# Design review: a minibinder against a bacterial toxin

A tryptophan stood out on the helical surface of the target, a bacterial toxin, with phenylalanines and glutamates as its neighbors. All structures and outcomes here were computed rather than measured, with effects on binding predicted from modelled interfaces.

Target sequence: MQSMWSSVPSNTYTLAPLAEIDLEEIWFYTFQTWSFAQADNYFRDLLATFEALGAGDRTGRDVDVRPGYLKCPVGSHMVYFRERKDCIEIIRVLHQWQDISQNL

Starting binder, 63 residues: SKKRLKKMLIRLIKFLKSKGKSEEEIREVLLKFYKFFAKLRGLSGEKEAEEAVDKVFELVDKQ

Structure prediction before any mutation:
């Protein structure tokens, strides 16, 4: 059963539950560190990247330690996703310095 | 889940109070945060956002 969280904002991608949590933490960190306006701008870039990946306008690279996963950088973060039949599923959005063996 | 969003609101209240923000300023930020992330989760309702913010203020004020 697909989560309500993953289906609402777009037909081109869905968000896994952990990715939703990742996004909340990124927003809080960016807001706390910079400003509301910068958090808003950074988030617009993240969401635009999700749309582009889902539409096929951008592509990811293979994740060596997790066969079947793809990755795409956005700012200081890496978007980890999988391709599905009709869309992509955003699995995690992790800071580029995070250890993917522990978090993915 | 609504519980996680409320936990994030508590973190925001504490942070903004530490920066000397007024209750009105804090409330505005909390409402924007809740509405946005609730929408990402498929939840909606401006009334629900206001109720969640009110409840979180009550919790923080009792501590």
């Amino acid at each position: 059963m697909q989560s309500m969280w993953s289906s609402v904002p777009s037909n081109t991608y869905t968000l896994a539950p952990l990715a939703e949590i990742d996004l909340e933490e990124i927003w809080f960190y960016t807001f706390q560190t910079w400003s509301f306006a910068q958090a808003d701008n950074y988030f617009r870039d993240l969401l635009a990247t999700f749309e582009a990946l889902g539409a096929g306008d951008r592509t990811g690279r293979d994740v060596d330690v997790r066969p079947g996963y793809l990755k795409c950088p956005v700012g200081s973060h890496m978007v980890y996703f999988r391709e599905r039949k009709d869309c992509i599923e955003i699995i995690r959005v992790l800071h580029q310095w995070q250890d993917i063996s522990q978090n993915l | 889940s609504k519980k996680r969003l409320k936990k994030m609101l508590i973190r925001l209240i504490k942070f903004l109070k530490s920066k000397g923000k007024s209750e009105e300023e804090i409330r505005e930020v909390l409402l924007k945060f809740y509405k946005f992330f609730a929408k990402l989760r498929g939840l909606s309702g401006e009334k629900e956002a206001e109720e969640a913010v009110d409840k979180v203020f009550e919790l923080v004020d009792k501590q």

That tryptophan was target W27, and the binder approached it with two helices. Helix 1 ran along target E24, E25, F28 and F31, while helix 2 reached across W27 toward F43 and L15. Each round tested one substitution against the reference, meaning the best design up to that point.

## 1. L40F

With L40F introduced in binder helix 2, the predicted verdict for binding was essentially no change. Leucine had rested against target P9 and L15; phenylalanine kept L15 and exchanged P9 for Y13. The larger side chain apparently traded one hydrophobic contact for another of similar worth. The starting design remained the reference.

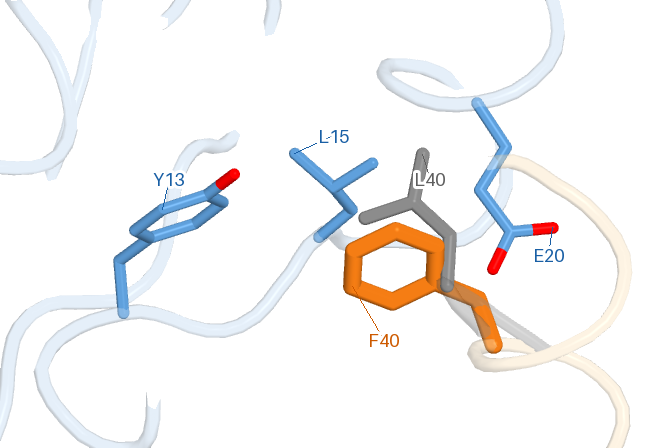
L40F near target Y13, L15 and E20, with the old binder laid onto the new pose, the old side chain in gray, the new one in orange and target residues in blue. Dashes in these pictures mark polar contacts in a single prediction; the text goes by what most predictions agree on, which may be fewer bonds.

## 2. K32Y

The K32Y substitution in helix 2 enhanced predicted affinity for the target. Lysine had only grazed target F36, whereas tyrosine lay against target W5 and F36 and hydrogen-bonded to D40. Binder K39 also gained contact with target P9, and binder L40 with target V8. Tyrosine probably suited this mixed patch by offering a ring to the aromatics and a hydroxyl to the carboxylate. K32Y was carried forward.

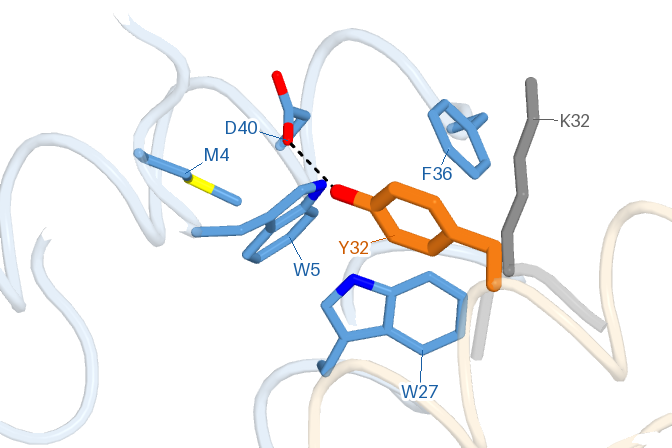
K32Y among target M4, W5, W27, F36 and D40.

## 3. R11K

The R11K variant, altered in helix 1, was expected to bind more weakly than the reference. Both side chains leaned on target F28, but only arginine formed a salt bridge with target E25. Binder M8 also lost contact with target E24. Positive charge alone seemed insufficient, perhaps because lysine lacks arginine's reach and its broad hydrogen-bonding head. R11 stayed.

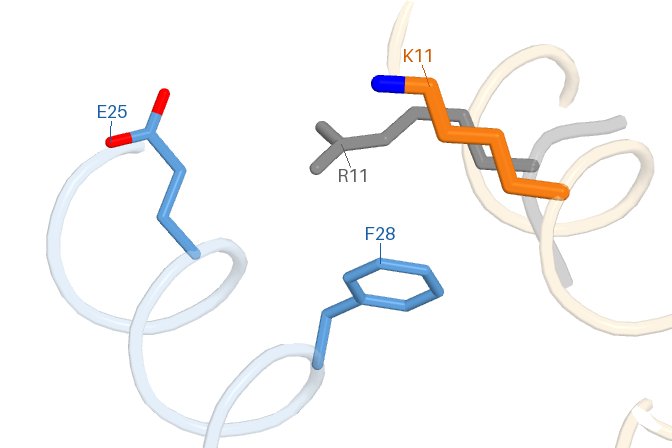
R11K beside target E25 and F28.

## 4. Y32V

When Y32V was introduced, the computed verdict was impaired binding. Valine still touched target F36 but gave up target W5 and the hydrogen bond to D40. Binder K39 exchanged target P9 for contact with W5, and binder L40 lost target V8. A short hydrophobic group apparently could not replace tyrosine's long ring and polar tip, and Y32 was retained.

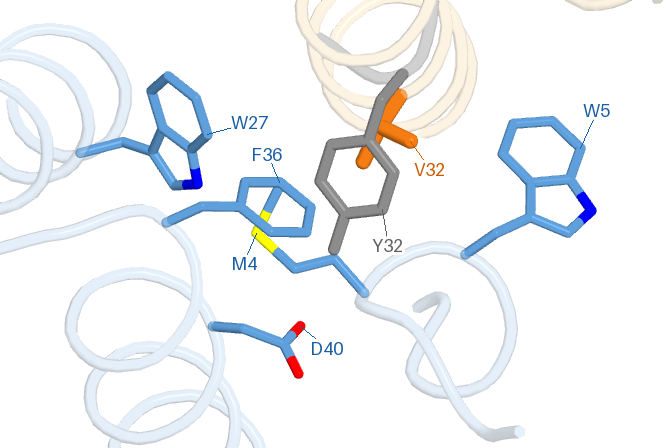
Y32V with target M4, W5, W27, F36 and D40.

## 5. K39V

The K39V substitution in helix 2 reduced modelled affinity. Lysine had hydrogen-bonded to the backbone of target W5 and V8 while lying along V8 and P9. Valine, whose side chain cannot form hydrogen bonds, touched only W5. Binder F33 also lost target E24, and binder L40 lost target V8. A looser hold on the target's N-terminal stretch may explain the cost in this reference, which kept K39.

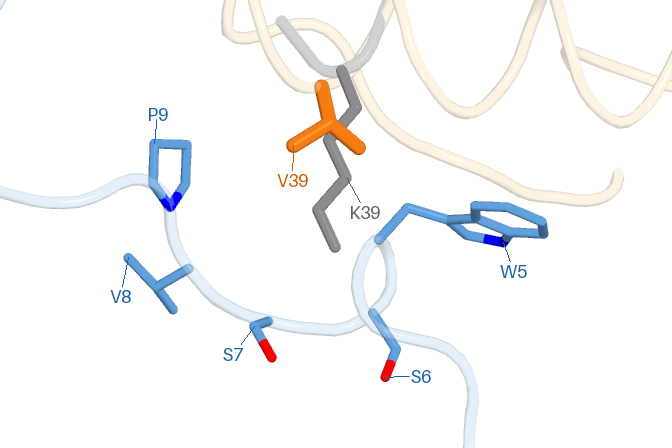
K39V alongside target W5, S6, S7, V8 and P9.

## 6. F37Y

The F37Y variant was predicted to bind far more weakly than the reference. From helix 2, phenylalanine had nestled among target L23, E24, W27 and F43; tyrosine kept only E24. Binder K39 and L40 found new hydrophobic contacts, but binder R4 lost its salt bridge to target E25, and binder Y32 lost target W5. The largely nonpolar pocket probably had neither room nor a partner for the added hydroxyl. The variant was set aside.

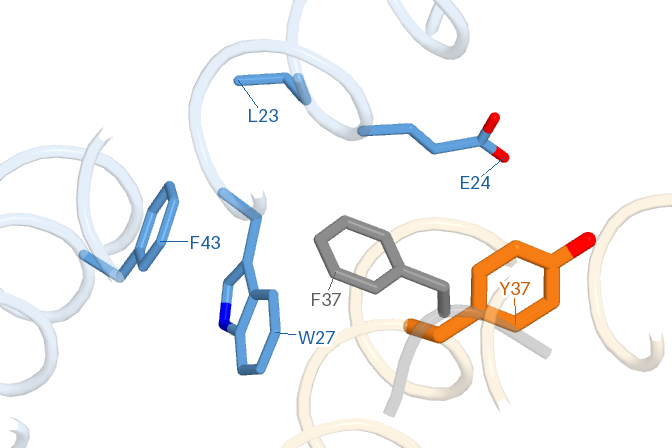
F37Y with target L23, E24, W27 and F43.

## 7. F37M

With F37M in place, the predicted verdict was severe impairment. Methionine merely brushed target L23 and left W27, F43 and E24 unengaged. Farther away, binder L12 and F15 both lost target F31, while binder K39 and L40 reached target L47 and F50, respectively. Together with round 6, this suggested that the pocket needed the shape of a flat, unsubstituted ring as well as hydrophobicity. F37 remained.

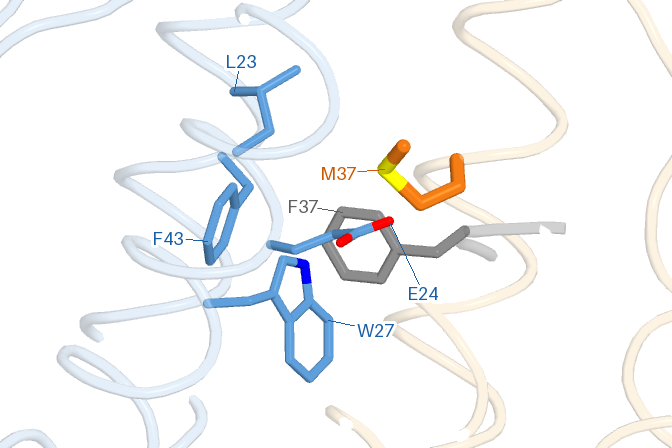
F37M amid target L23, E24, W27 and F43.

## 8. F15N

The F15N substitution in helix 1 lowered computed affinity. Phenylalanine had covered target F31 and Q32; asparagine hydrogen-bonded to Q32 but left F31, as did binder L12 and L16. New contacts appeared, including a hydrogen bond from binder K19 to the backbone of target Q32, yet they apparently did not repay the disruption of the hydrophobic cluster around target F31. F15 was kept.

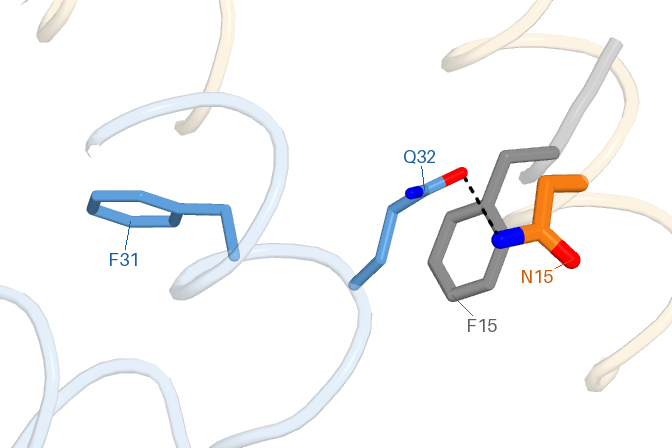
F15N next to target F31 and Q32.

## 9. L16Y

The L16Y variant was expected to show weaker binding than the reference. At this helix 1 position, leucine and tyrosine both touched target F31, so the contacts did not explain the result. A rigid, bulky ring may have been harder to accommodate there. The reference kept L16.

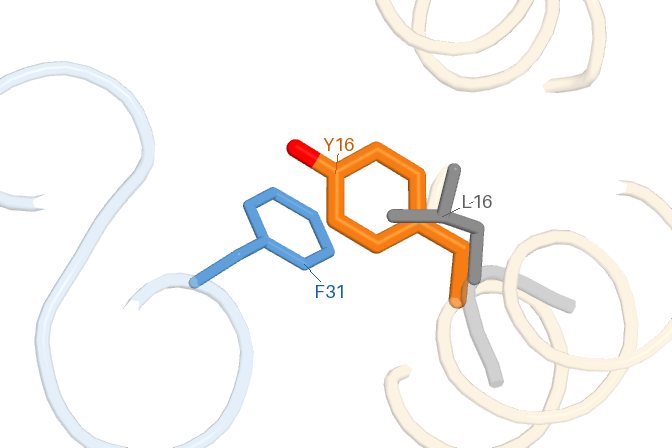
L16Y beside target F31.

## 10. F15H

On introducing F15H, the modelled verdict was impaired binding. Histidine preserved the contact with target Q32 but not the one with target F31. Its ring is smaller and more polar than phenylalanine's. Since asparagine had also kept Q32 and lost F31, nonpolar contact with F31 seemed to be the main contribution of binder F15, which stayed.

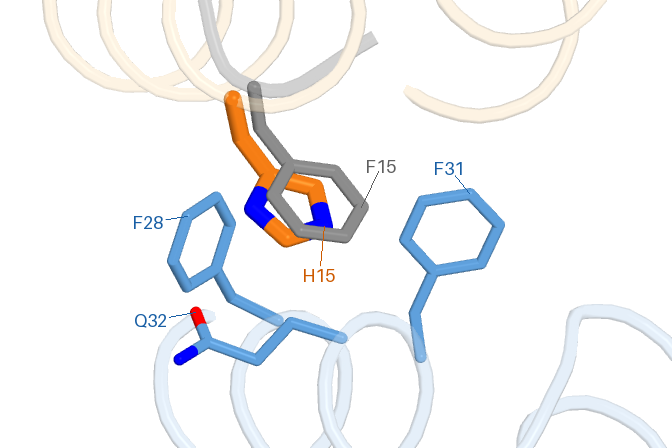
F15H near target F28, F31 and Q32.

## 11. F36L

The F36L substitution in binder helix 2 raised predicted affinity. Phenylalanine had touched target M4, W5, F43 and L47, whereas leucine met only F43. Binder L12, Y32 and K39 also lost contact with target W27, W5 and V8, respectively. These losses did not account for the gain, although a smaller side chain may have relieved crowding. F36L joined K32Y in the reference.

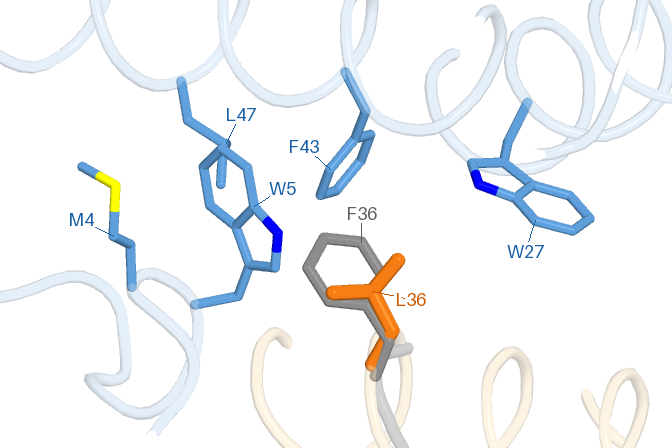
Binder F36L among target M4, W5, W27, F43 and L47.

## 12. R41F

The R41F variant was predicted to bind less well than the reference. Arginine in helix 2 had formed salt bridges with target E20 and E24. Phenylalanine touched both glutamates and target L15, but could not pair with a charge. Although other contacts shifted in both directions, the likeliest cost was placing a nonpolar ring beside carboxylates that had lost a partner. R41 was retained.

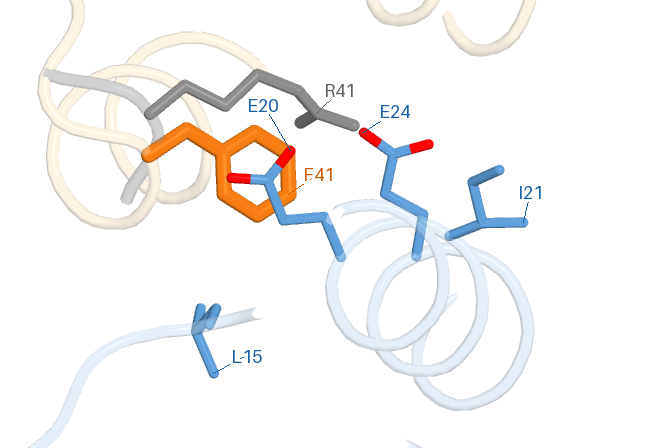
R41F with target L15, E20, I21 and E24.

## 13. K39A

With K39A introduced, the computed verdict was no appreciable change. In the reference now carrying F36L, lysine had no persistent target contact, and alanine only skimmed target S7 and P9. There was apparently little to lose, unlike in round 5, when lysine had held the target backbone. Both the replacement and the reference differed between those rounds, so either could explain the contrast. K39 stayed.

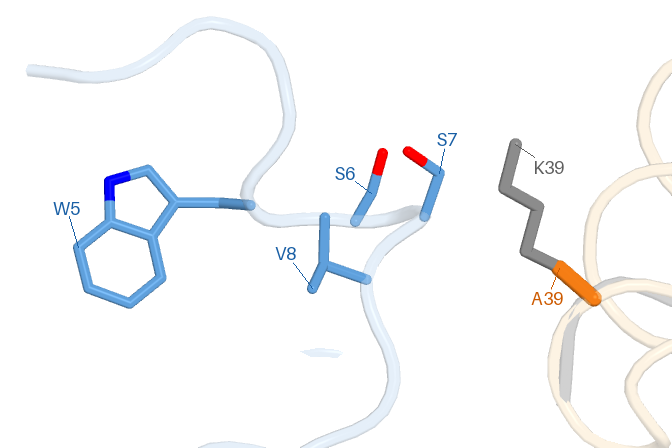
K39A alongside target W5, S6, S7 and V8.

## 14. R41K

The R41K substitution was about neutral for predicted affinity. Lysine preserved the salt bridges to target E20 and E24, though it no longer lay closely against E20. Read with round 12, this suggested that positive charge was the main requirement here. The same exchange at binder position 11 had broken a salt bridge, which probably explained its different outcome. The reference was unchanged.

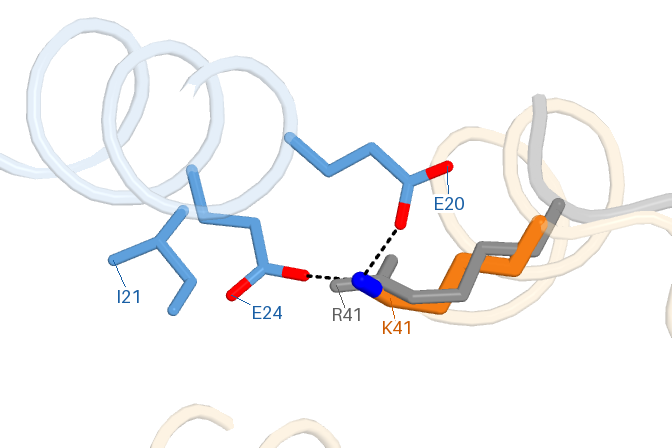
R41K near target E20, I21 and E24.

## 15. L5H

The L5H variant, altered in helix 1, was expected to bind more weakly than the reference. Leucine had scarcely reached target E24, while histidine hydrogen-bonded to it. Binder L12, F15 and L40 gained contacts too, so the interface offered no clear explanation. Histidine may have supported the helix less well, or paid more to shed water than its hydrogen bond returned. L5 was kept.

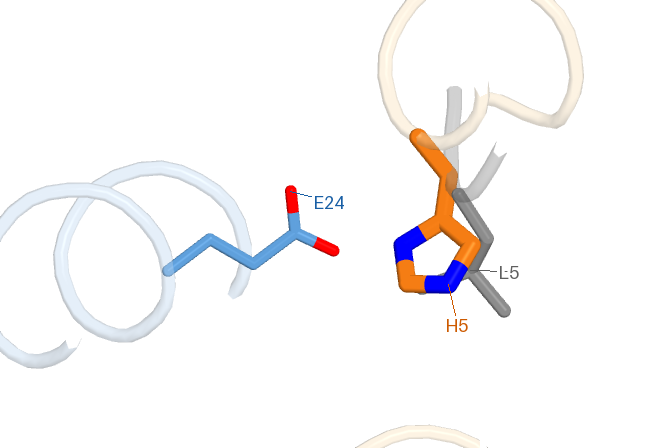
L5H beside target E24.

## 16. R11E

When R11E was introduced, the predicted verdict was a large impairment. Glutamate still rested on target F28, but the salt bridge to target E25 disappeared, as did binder M8's contact with E25. Lysine had also lost this bridge, at a smaller cost. Reversing the charge probably added repulsion from the acidic target helix. R11 remained.

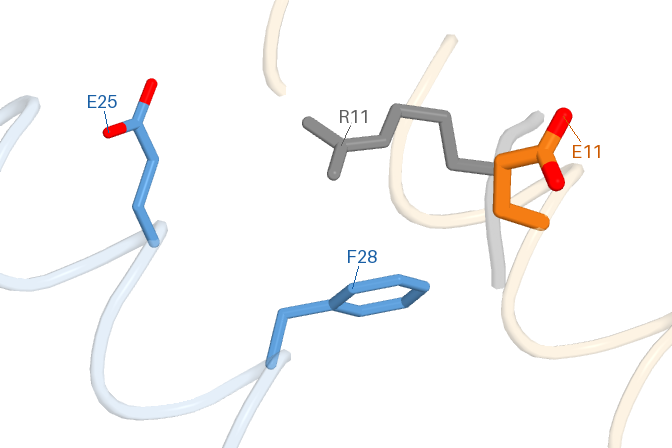
R11E with target E25 and F28.

## 17. L16M

The L16M substitution enhanced modelled affinity. Methionine touched target F31 just as leucine had, so no new partner accounted for the gain. Given tyrosine's poorer result in round 9, a flexible, unbranched side chain may simply have fitted better against that ring. L16M was carried into the reference.

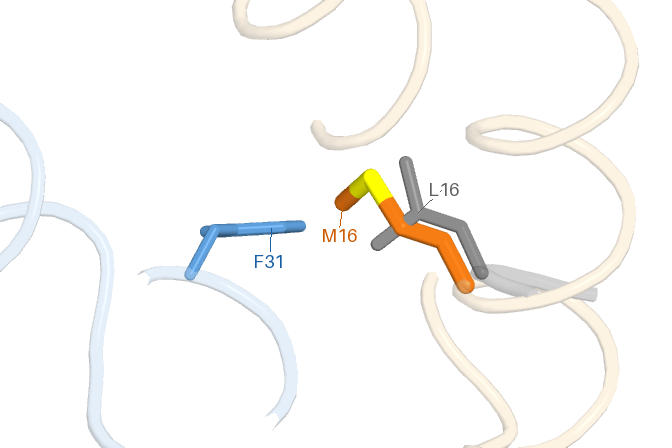
L16M next to target F31.

## 18. L12I

The L12I variant was predicted to bind on par with the reference. In helix 1, leucine had contacted target F28 and F31, whereas isoleucine contacted W27 and F28. Binder F15 gained target F28, and binder R4 lost its salt bridge to target E25. These exchanges seemed to cancel, and L12 stayed.

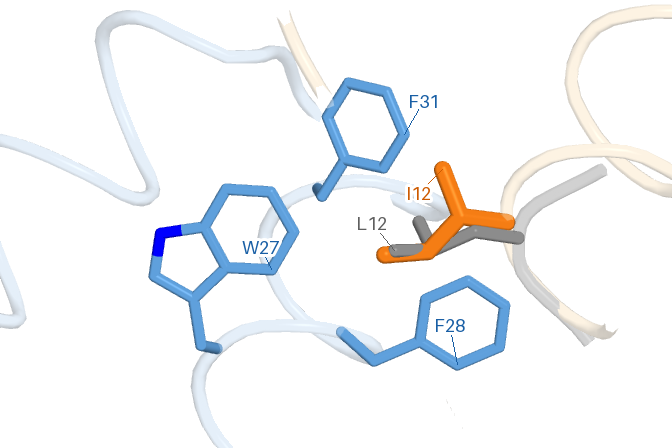
L12I among target W27, F28 and F31.

## The resulting design

The best design combined K32Y, F36L and L16M. It was predicted to bind far better than the starting design, and its interface was modelled with confidence.

Final binder sequence: SKKRLKKMLIRLIKFMKSKGKSEEEIREVLLYFYKLFAKLRGLSGEKEAEEAVDKVFELVDKQ

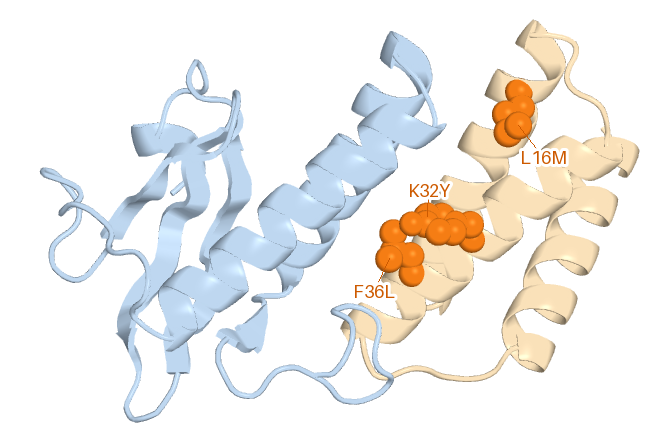
The whole final complex, with the target in pale blue, the binder in pale orange and the side chains changed by L16M, K32Y and F36L as orange spheres.

## What the target wanted from a binder

The predictions favored a closely fitted hydrophobic center. Binder position 37 called for phenylalanine against target L23, E24, W27 and F43, with both tyrosine and methionine doing far worse. Target F31 was best served by phenylalanine at binder position 15 and methionine at 16, while position 12 accepted leucine or isoleucine. Leucine was preferred to phenylalanine at binder position 36, beside target F43. At binder position 32, tyrosine was favored, placing its ring against target W27 and F36 and hydrogen-bonding to target D40.

Along the acidic edge, the predictions favored positive charge: arginine at binder position 11 for target E25, and arginine or lysine at binder position 41 for target E20 and E24. Binder R4 also bridged to target E24 and E25, but was never varied. Binder position 40 tolerated phenylalanine, and position 39 tolerated alanine, although valine had fared worse in an earlier reference.

The models argued against an acidic residue facing target E25, a nonpolar ring at binder position 41, polar replacements at 15, tyrosine at 16 and valine at 32. They also cautioned against trusting added contacts alone: the F15N and L5H variants each gained hydrogen bonding yet lost predicted affinity, while F36L improved it with a sparser interface.